# Substitutions in a minibinder against response regulator PleD

The target was response regulator PleD from Planctomycetota.

Target sequence: MNRILIADDNEANRELLEAYLAGMDCETEIAVDGQDTLDKVESFKPDLVLLDVMMPKLSGFEVCEKLKGDAATSRVMVLMVTALSELGDIERAVAAGTDDFLSKPVNKVELLKRVENMLNLKDTKDELDRLRRYIEEMEDPKR

Starting binder sequence: NYLEELLEEVDKMPGDADVKELKRIYFDSTHVFSSLEDKTDEDVELREEIAEKLLELMEKLKQ

Predicted starting complex, target first:
Amino acid sequence: MNRILIADDNEANRELLEAYLAGMDCETEIAVDGQDTLDKVESFKPDLVLLDVMMPKLSGFEVCEKLKGDAATSRVMVLMVTALSELGDIERAVAAGTDDFLSKPVNKVELLKRVENMLNLKDTKDELDRLRRYIEEMEDPKR
Amino acid sequence: NYLEELLEEVDKMPGDADVKELKRIYFDSTHVFSSLEDKTDEDVELREEIAEKLLELMEKLKQ
Repeated sequence: MNRILIADDNEANRELLEAYLAGMDCETEIAVDGQDTLDKVESFKPDLVLLDVMMPKLSGFEVCEKLKGDAATSRVMVLMVTALSELGDIERAVAAGTDDFLSKPVNKVELLKRVENMLNLKDTKDELDRLRRYIEEMEDPKR
Repeated sequence: NYLEELLEEVDKMPGDADVKELKRIYFDSTHVFSSLEDKTDEDVELREEIAEKLLELMEKLKQ
């Protein structure tokens, strides 16, 4: 069963994302700040983290950098979900190693499309091959 | 328009481009497109062409 960690310090945002994911065959867990996110990645061992950037203790950029920089967690996929949406924020998210980026307010269809496509690729280890297949899935007119 | 600038950037990319640069262009393109108040047929075509050219580059990188 796929395991999704929802990292956001705002309870209403976490509840919205849980509701959006409720129709999926997945197990969810929450984290309420950047340090809690790192702790929950160790204990819950998610396949995918939905990661807000503006969190207490550690920002989503810092969390992503730590996850991707550690061989034990570098395969955990990250979807950044944030109100920060300037092009400079995207460049910073890419530099931190994010696997995709989605702006708030979150659209359910756009979220589920990304989550489903990312989970389909969780076992693809080669980073270039994973990006290629991801773009192919995102651009598929059937979806 | 920034989608045109992104397309030009893809056309200039070397055949050994870094995965992070490919990601940045794709994420910028989808973000810029989603932020447009009135999406024209040209905007749709530009976004789709950027994605197609990125996929072509990634096919070449496999070789």

All structures and binding effects were computed predictions, not measurements.

1. For M to Y at position 58, the model predicted much weaker binding than for the starting design, which remained the reference (the best design so far). Binder M58 lay against target L128, L131 and R132. The tyrosine kept these contacts and reached target I135, while binder V19 lost target E127. A rigid ring with a polar tip may have suited this largely nonpolar patch less well than methionine did.

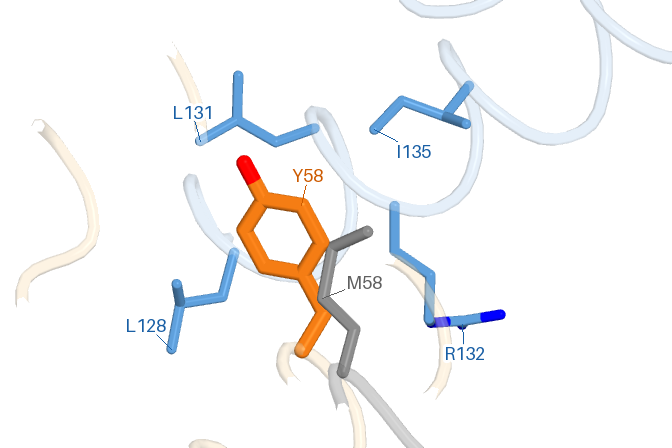
M to Y at position 58, with the old side chain in gray, the new one in orange and target L128, L131, R132 and I135 in blue. Each close-up shows one of several predicted models, with close polar atoms joined by dashes; the text follows the consensus of the predictions, so the two can differ.

2. The binder was changed from F to I at position 27, and predicted binding improved. The phenylalanine had covered target I90, V94, D99 and D100, whereas the isoleucine met only I90 and D100. Binder R24 gained target V94, and binder K23 lost its salt bridge to target E127. The compact, branched side chain possibly let the second helix sit more comfortably. This candidate became the reference.

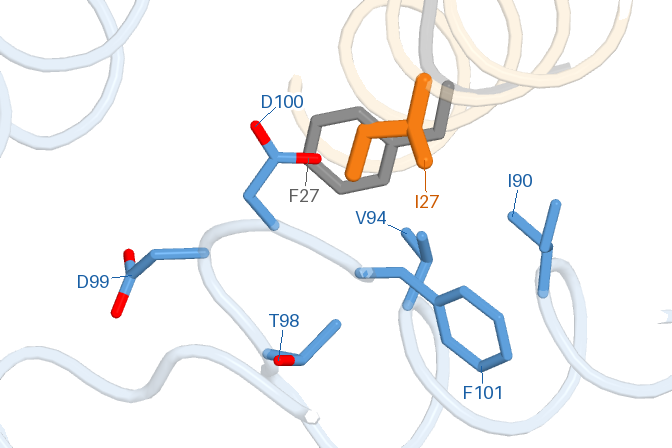
F to I at position 27, beside target I90, V94, D99 and D100.

3. With V to T at position 19, predicted affinity held about level. Binder V19 rested on target L128, while the similarly sized but more polar threonine lay against target E127. One contact apparently made up for the other, and the substitution was not kept.

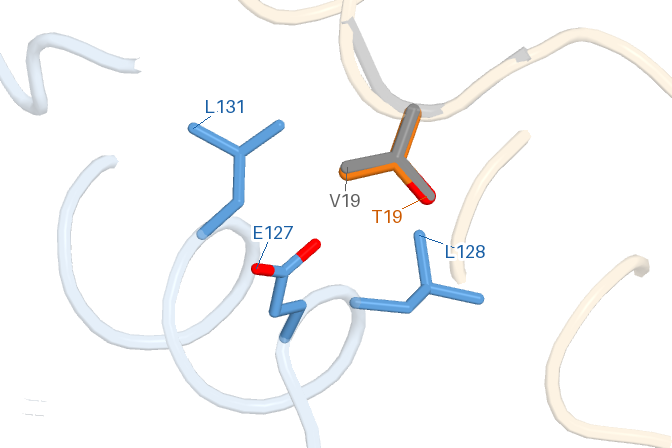
V to T at position 19, near target E127, L128 and L131.

4. Model output for K to R at position 23 showed essentially unaltered binding. Both side chains contacted target V94, D99 and L131, but the arginine lacked the lysine's salt bridge to D99 and its hydrogen bond to the backbone of target T98. Those polar links therefore seemed dispensable. The reference kept its lysine.

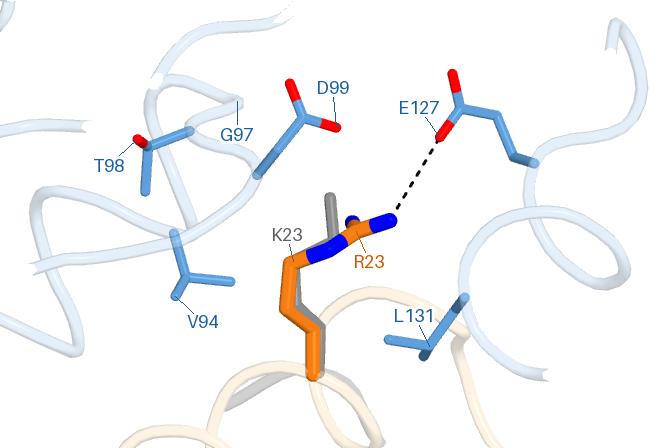
K to R at position 23, among target V94, T98, D99 and L131.

5. A substitution of L to Y was made at position 22, with no real change in computed binding. Binder L22 only grazed target L128 and L131, and the larger tyrosine made fuller contact with L128. That extra contact appeared to be worth little, and the reference stood.

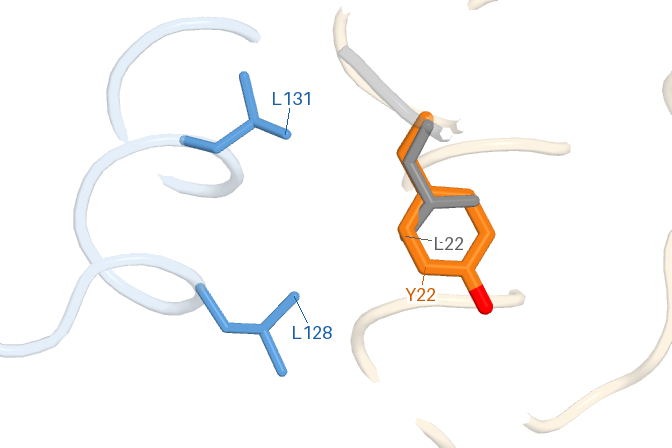
L to Y at position 22, next to target L128 and L131.

6. After E to R at position 59, expected affinity stayed about the same. Binder E59 had no stable partner on the target, and the arginine merely brushed target E136. The position was probably too peripheral for a charge reversal to matter, and the candidate was set aside.

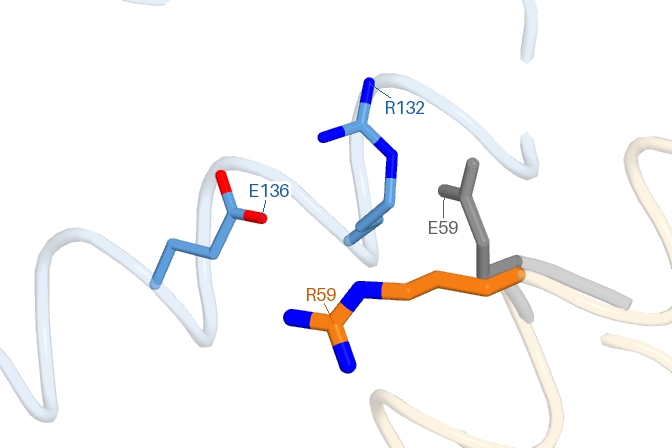
E to R at position 59, with target R132 and E136.

7. The model's result for I to V at position 27 was impaired binding. The valine still met target I90 and D100 and added V94. Elsewhere, binder Y26 gained target Y134 and binder D28 lost target L87. Since both the larger phenylalanine and the smaller valine fared worse, isoleucine plausibly offered the best size and shape of the three. It stayed in the reference.

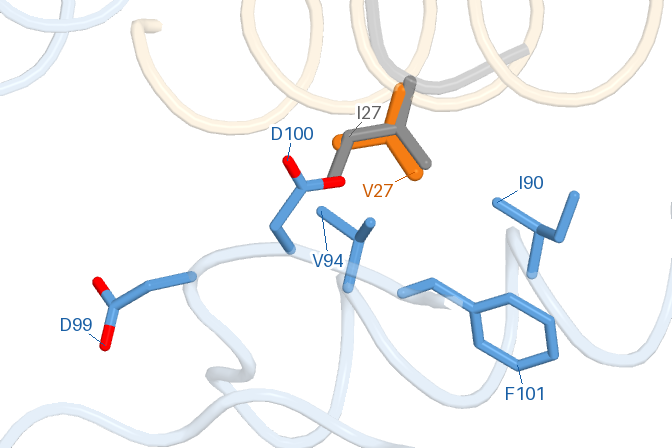
I to V at position 27, beside target I90, V94 and D100.

8. The binder was changed from R to L at position 24, and predicted binding was much as before. The leucine retained the arginine's contacts with target E91 and V94 and added I90. Trading a positive charge for more nonpolar contact brought no evident advantage, so the reference kept R24.

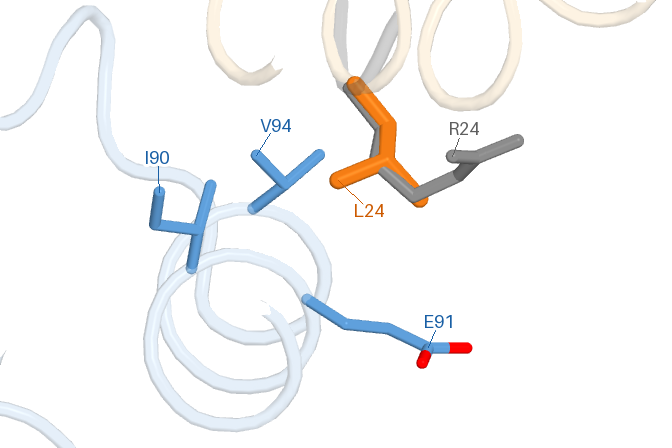
R to L at position 24, facing target I90, E91 and V94.

9. As a result of Y to F at position 26, L to N at position 55 and K to N at position 62, predicted affinity fell sharply. Lacking the hydroxyl, binder F26 lost the hydrogen bond to target E139 and lay against target Y134, I135 and M138. Binder N55 only skimmed target R132, I135 and E136, where the leucine had sat firmly. Binder N62 met target L128 and removed a positive charge near R132. The binder also lost the links from K23 to target D99, D28 to target L87 and H31 to the backbone of target S85. The losses at positions 26 and 55 were plausible causes, but neither was tested alone. The reference was unchanged.

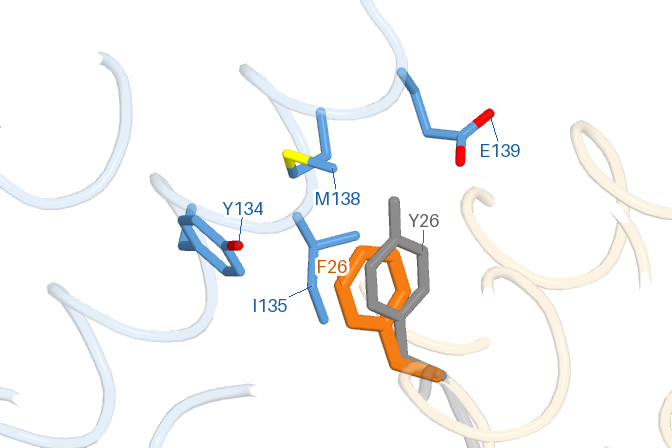
Y to F at position 26, with target Y134, I135, M138 and E139.

10. For Y to L at position 26, R to Y at position 47 and A to L at position 51, the model gave greatly impaired binding. Target E139 lost both its hydrogen bond from binder Y26 and its salt bridge with binder R47. Binder L26 met target Y134 and I135, binder Y47 hardly reached target M138, and binder L51 lay on target I135 and E139. Stripping a carboxylate of its polar partners was probably costly, although contacts also shifted elsewhere and no single substitution could be blamed. None was kept.

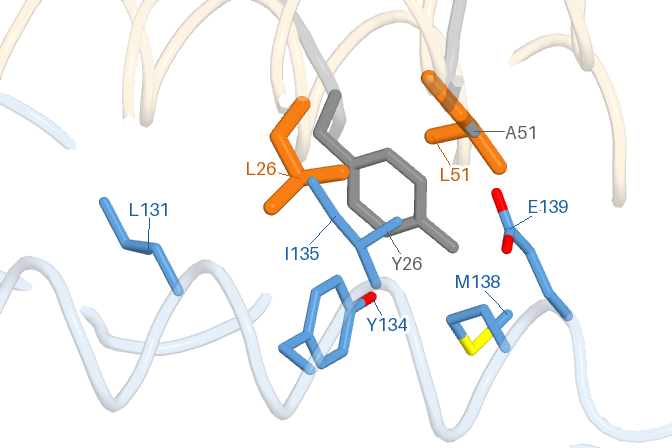
Y to L at position 26 and A to L at position 51, near target Y134, I135, M138 and E139.

11. A substitution of H to L was made at position 31, and computed binding declined. Binder H31 contacted target S85 and I90 and formed a hydrogen bond with the S85 backbone. The leucine met target I90 and F101 but had no polar group to replace that bond, which may explain the decline. The links from binder K23 to target D99 and from binder D28 to target L87 also disappeared. The reference retained H31.

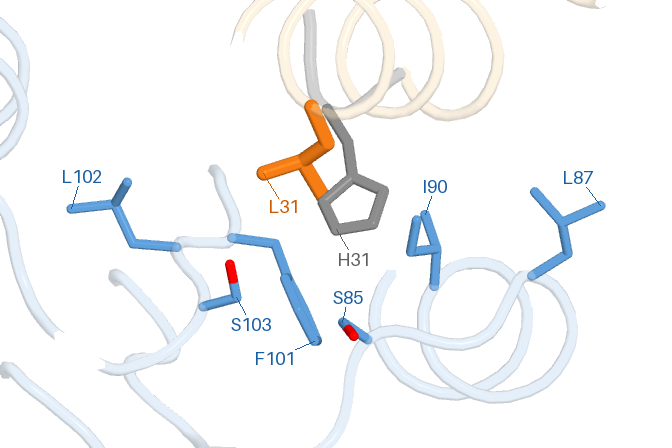
H to L at position 31, among target S85, L87, I90 and F101.

12. With R to E at position 24, modelled affinity was about unchanged. The glutamate still contacted target E91 and V94, despite sharing the charge of E91, and binder K23 lost target V94. As positive, neutral and negative side chains all performed alike, charge seemed unimportant here. The reference stood.

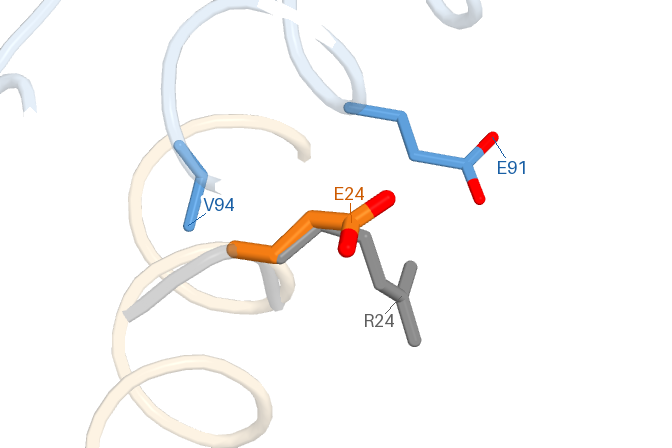
R to E at position 24, facing target E91 and V94.

13. Model output for E to D at position 59 indicated similar binding. The glutamate had made no lasting contact, and the shorter aspartate made only a marginal one with target R132. This again suggested a position outside the working interface, and the substitution was dropped.

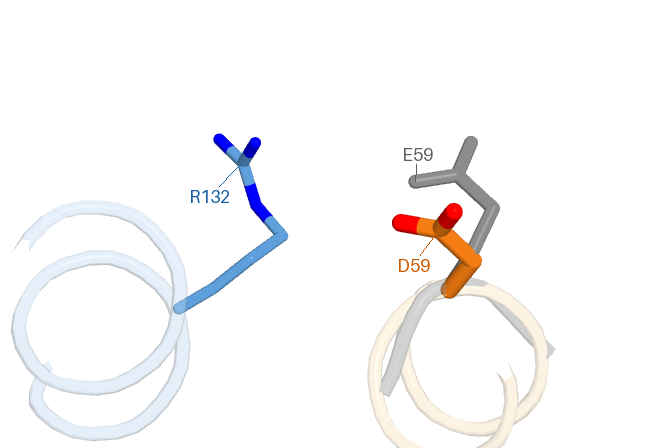
E to D at position 59, near target R132.

14. The binder was changed from A to R at position 51, and the predicted outcome was a large decline in binding. Binder A51 sat against target E139. The arginine contacted target I135 and formed hydrogen bonds to the backbone of I135 and E136, but E139 lost its bonds to binder Y26 and R47. The long side chain probably crowded out that arrangement, at a cost its own bonds did not repay. The reference kept A51.

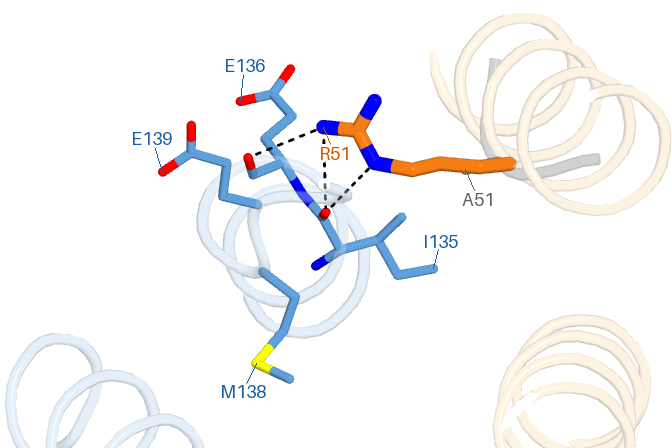
A to R at position 51, beside target I135, E136 and E139.

15. After Y to Q at position 2, K to L at position 20 and D to E at position 28, expected affinity roughly held. Binder Q2 kept only a trace of the tyrosine's contact with target L87. Binder L20 loosened from target V94 and lacked the lysine's hydrogen bond to the backbone of target A95. Binder E28 kept target L87 and extended to I90. These effects may have been small or may have cancelled, and the candidate was not carried forward.

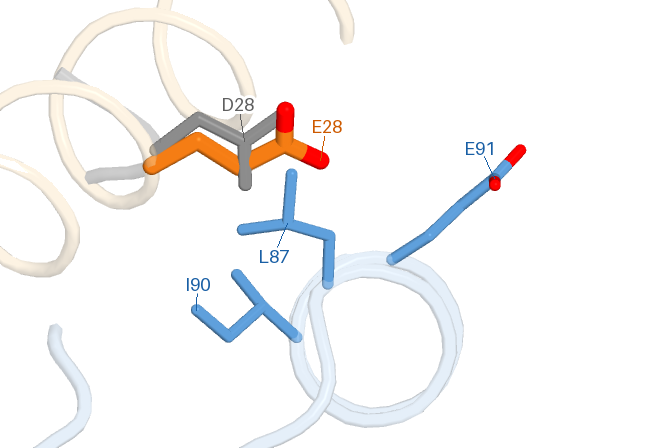
D to E at position 28, with target L87, I90 and E91.

16. For K to R at position 23, D to Q at position 28 and M to I at position 58, the model predicted improved binding. Binder R23 stayed against target D99 and L131 but lost V94 and the lysine's polar links. Binder Q28 kept the aspartate's contact with target L87, added a hydrogen bond to its backbone and reached target I90. Binder I58 covered target L128, L131 and R132 as the methionine had. Binder V19, Y26 and K62 gained target L131, Y134 and L128, respectively. Because R23 alone had been neutral, the gain possibly came from Q28, I58 or the combination. This candidate became the reference.

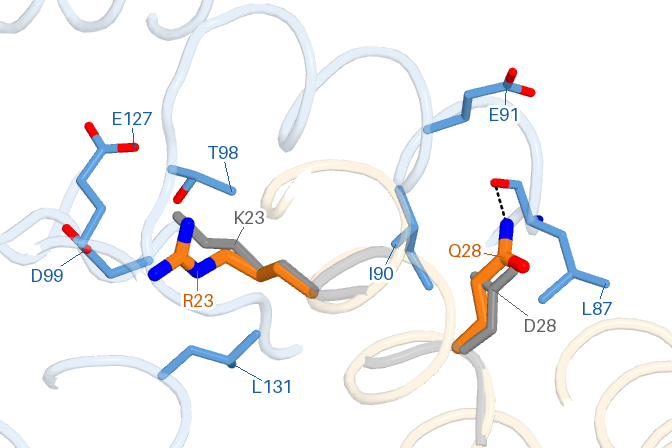
K to R at position 23 and D to Q at position 28, with target L87, I90, D99 and L131.

Candidate 16 was the best design overall, with a confidently modelled interface and better predicted binding than the start. It carried K to R at position 23, F to I at position 27, D to Q at position 28 and M to I at position 58.

Final binder sequence: NYLEELLEEVDKMPGDADVKELRRIYIQSTHVFSSLEDKTDEDVELREEIAEKLLELIEKLKQ

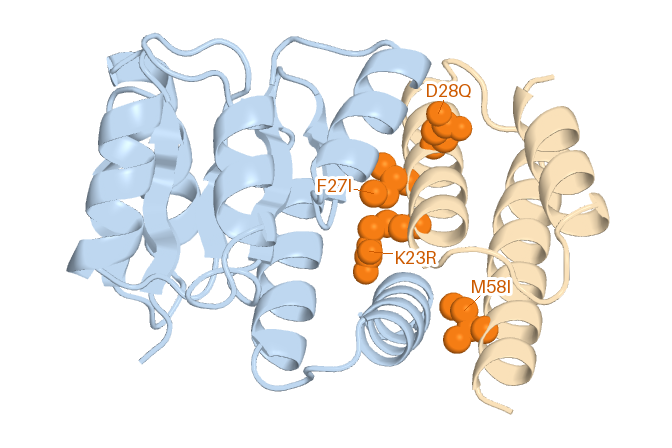
The whole final complex, with the target in pale blue, the binder in pale orange and the side chains that differ from the start as orange spheres.

The predictions favored a binder whose second and third helices covered two target surfaces. On the surface around target S85, L87, I90 and D100, they preferred isoleucine at binder position 27 to phenylalanine or valine. Nearby, they favored side chains able to form hydrogen bonds with the target backbone: histidine at 31 and, less certainly, glutamine at 28.

Along the target helix from L128 to E139, the predictions favored aliphatic side chains, with leucine at binder position 55 and isoleucine or methionine at 58. Target E139 was best served by a tyrosine hydroxyl at binder position 26, an arginine at 47 and a small alanine at 51. Every candidate that broke its polar contacts fared far worse, although positions 26, 47 and 55 were changed only in combinations. Binder positions 19, 22, 24 and 59 tolerated the substitutions tried, without benefit. The predictions argued against tyrosine at 58, bulk at 51, and exchanging the polar partners of target S85 or E139 for more nonpolar contact.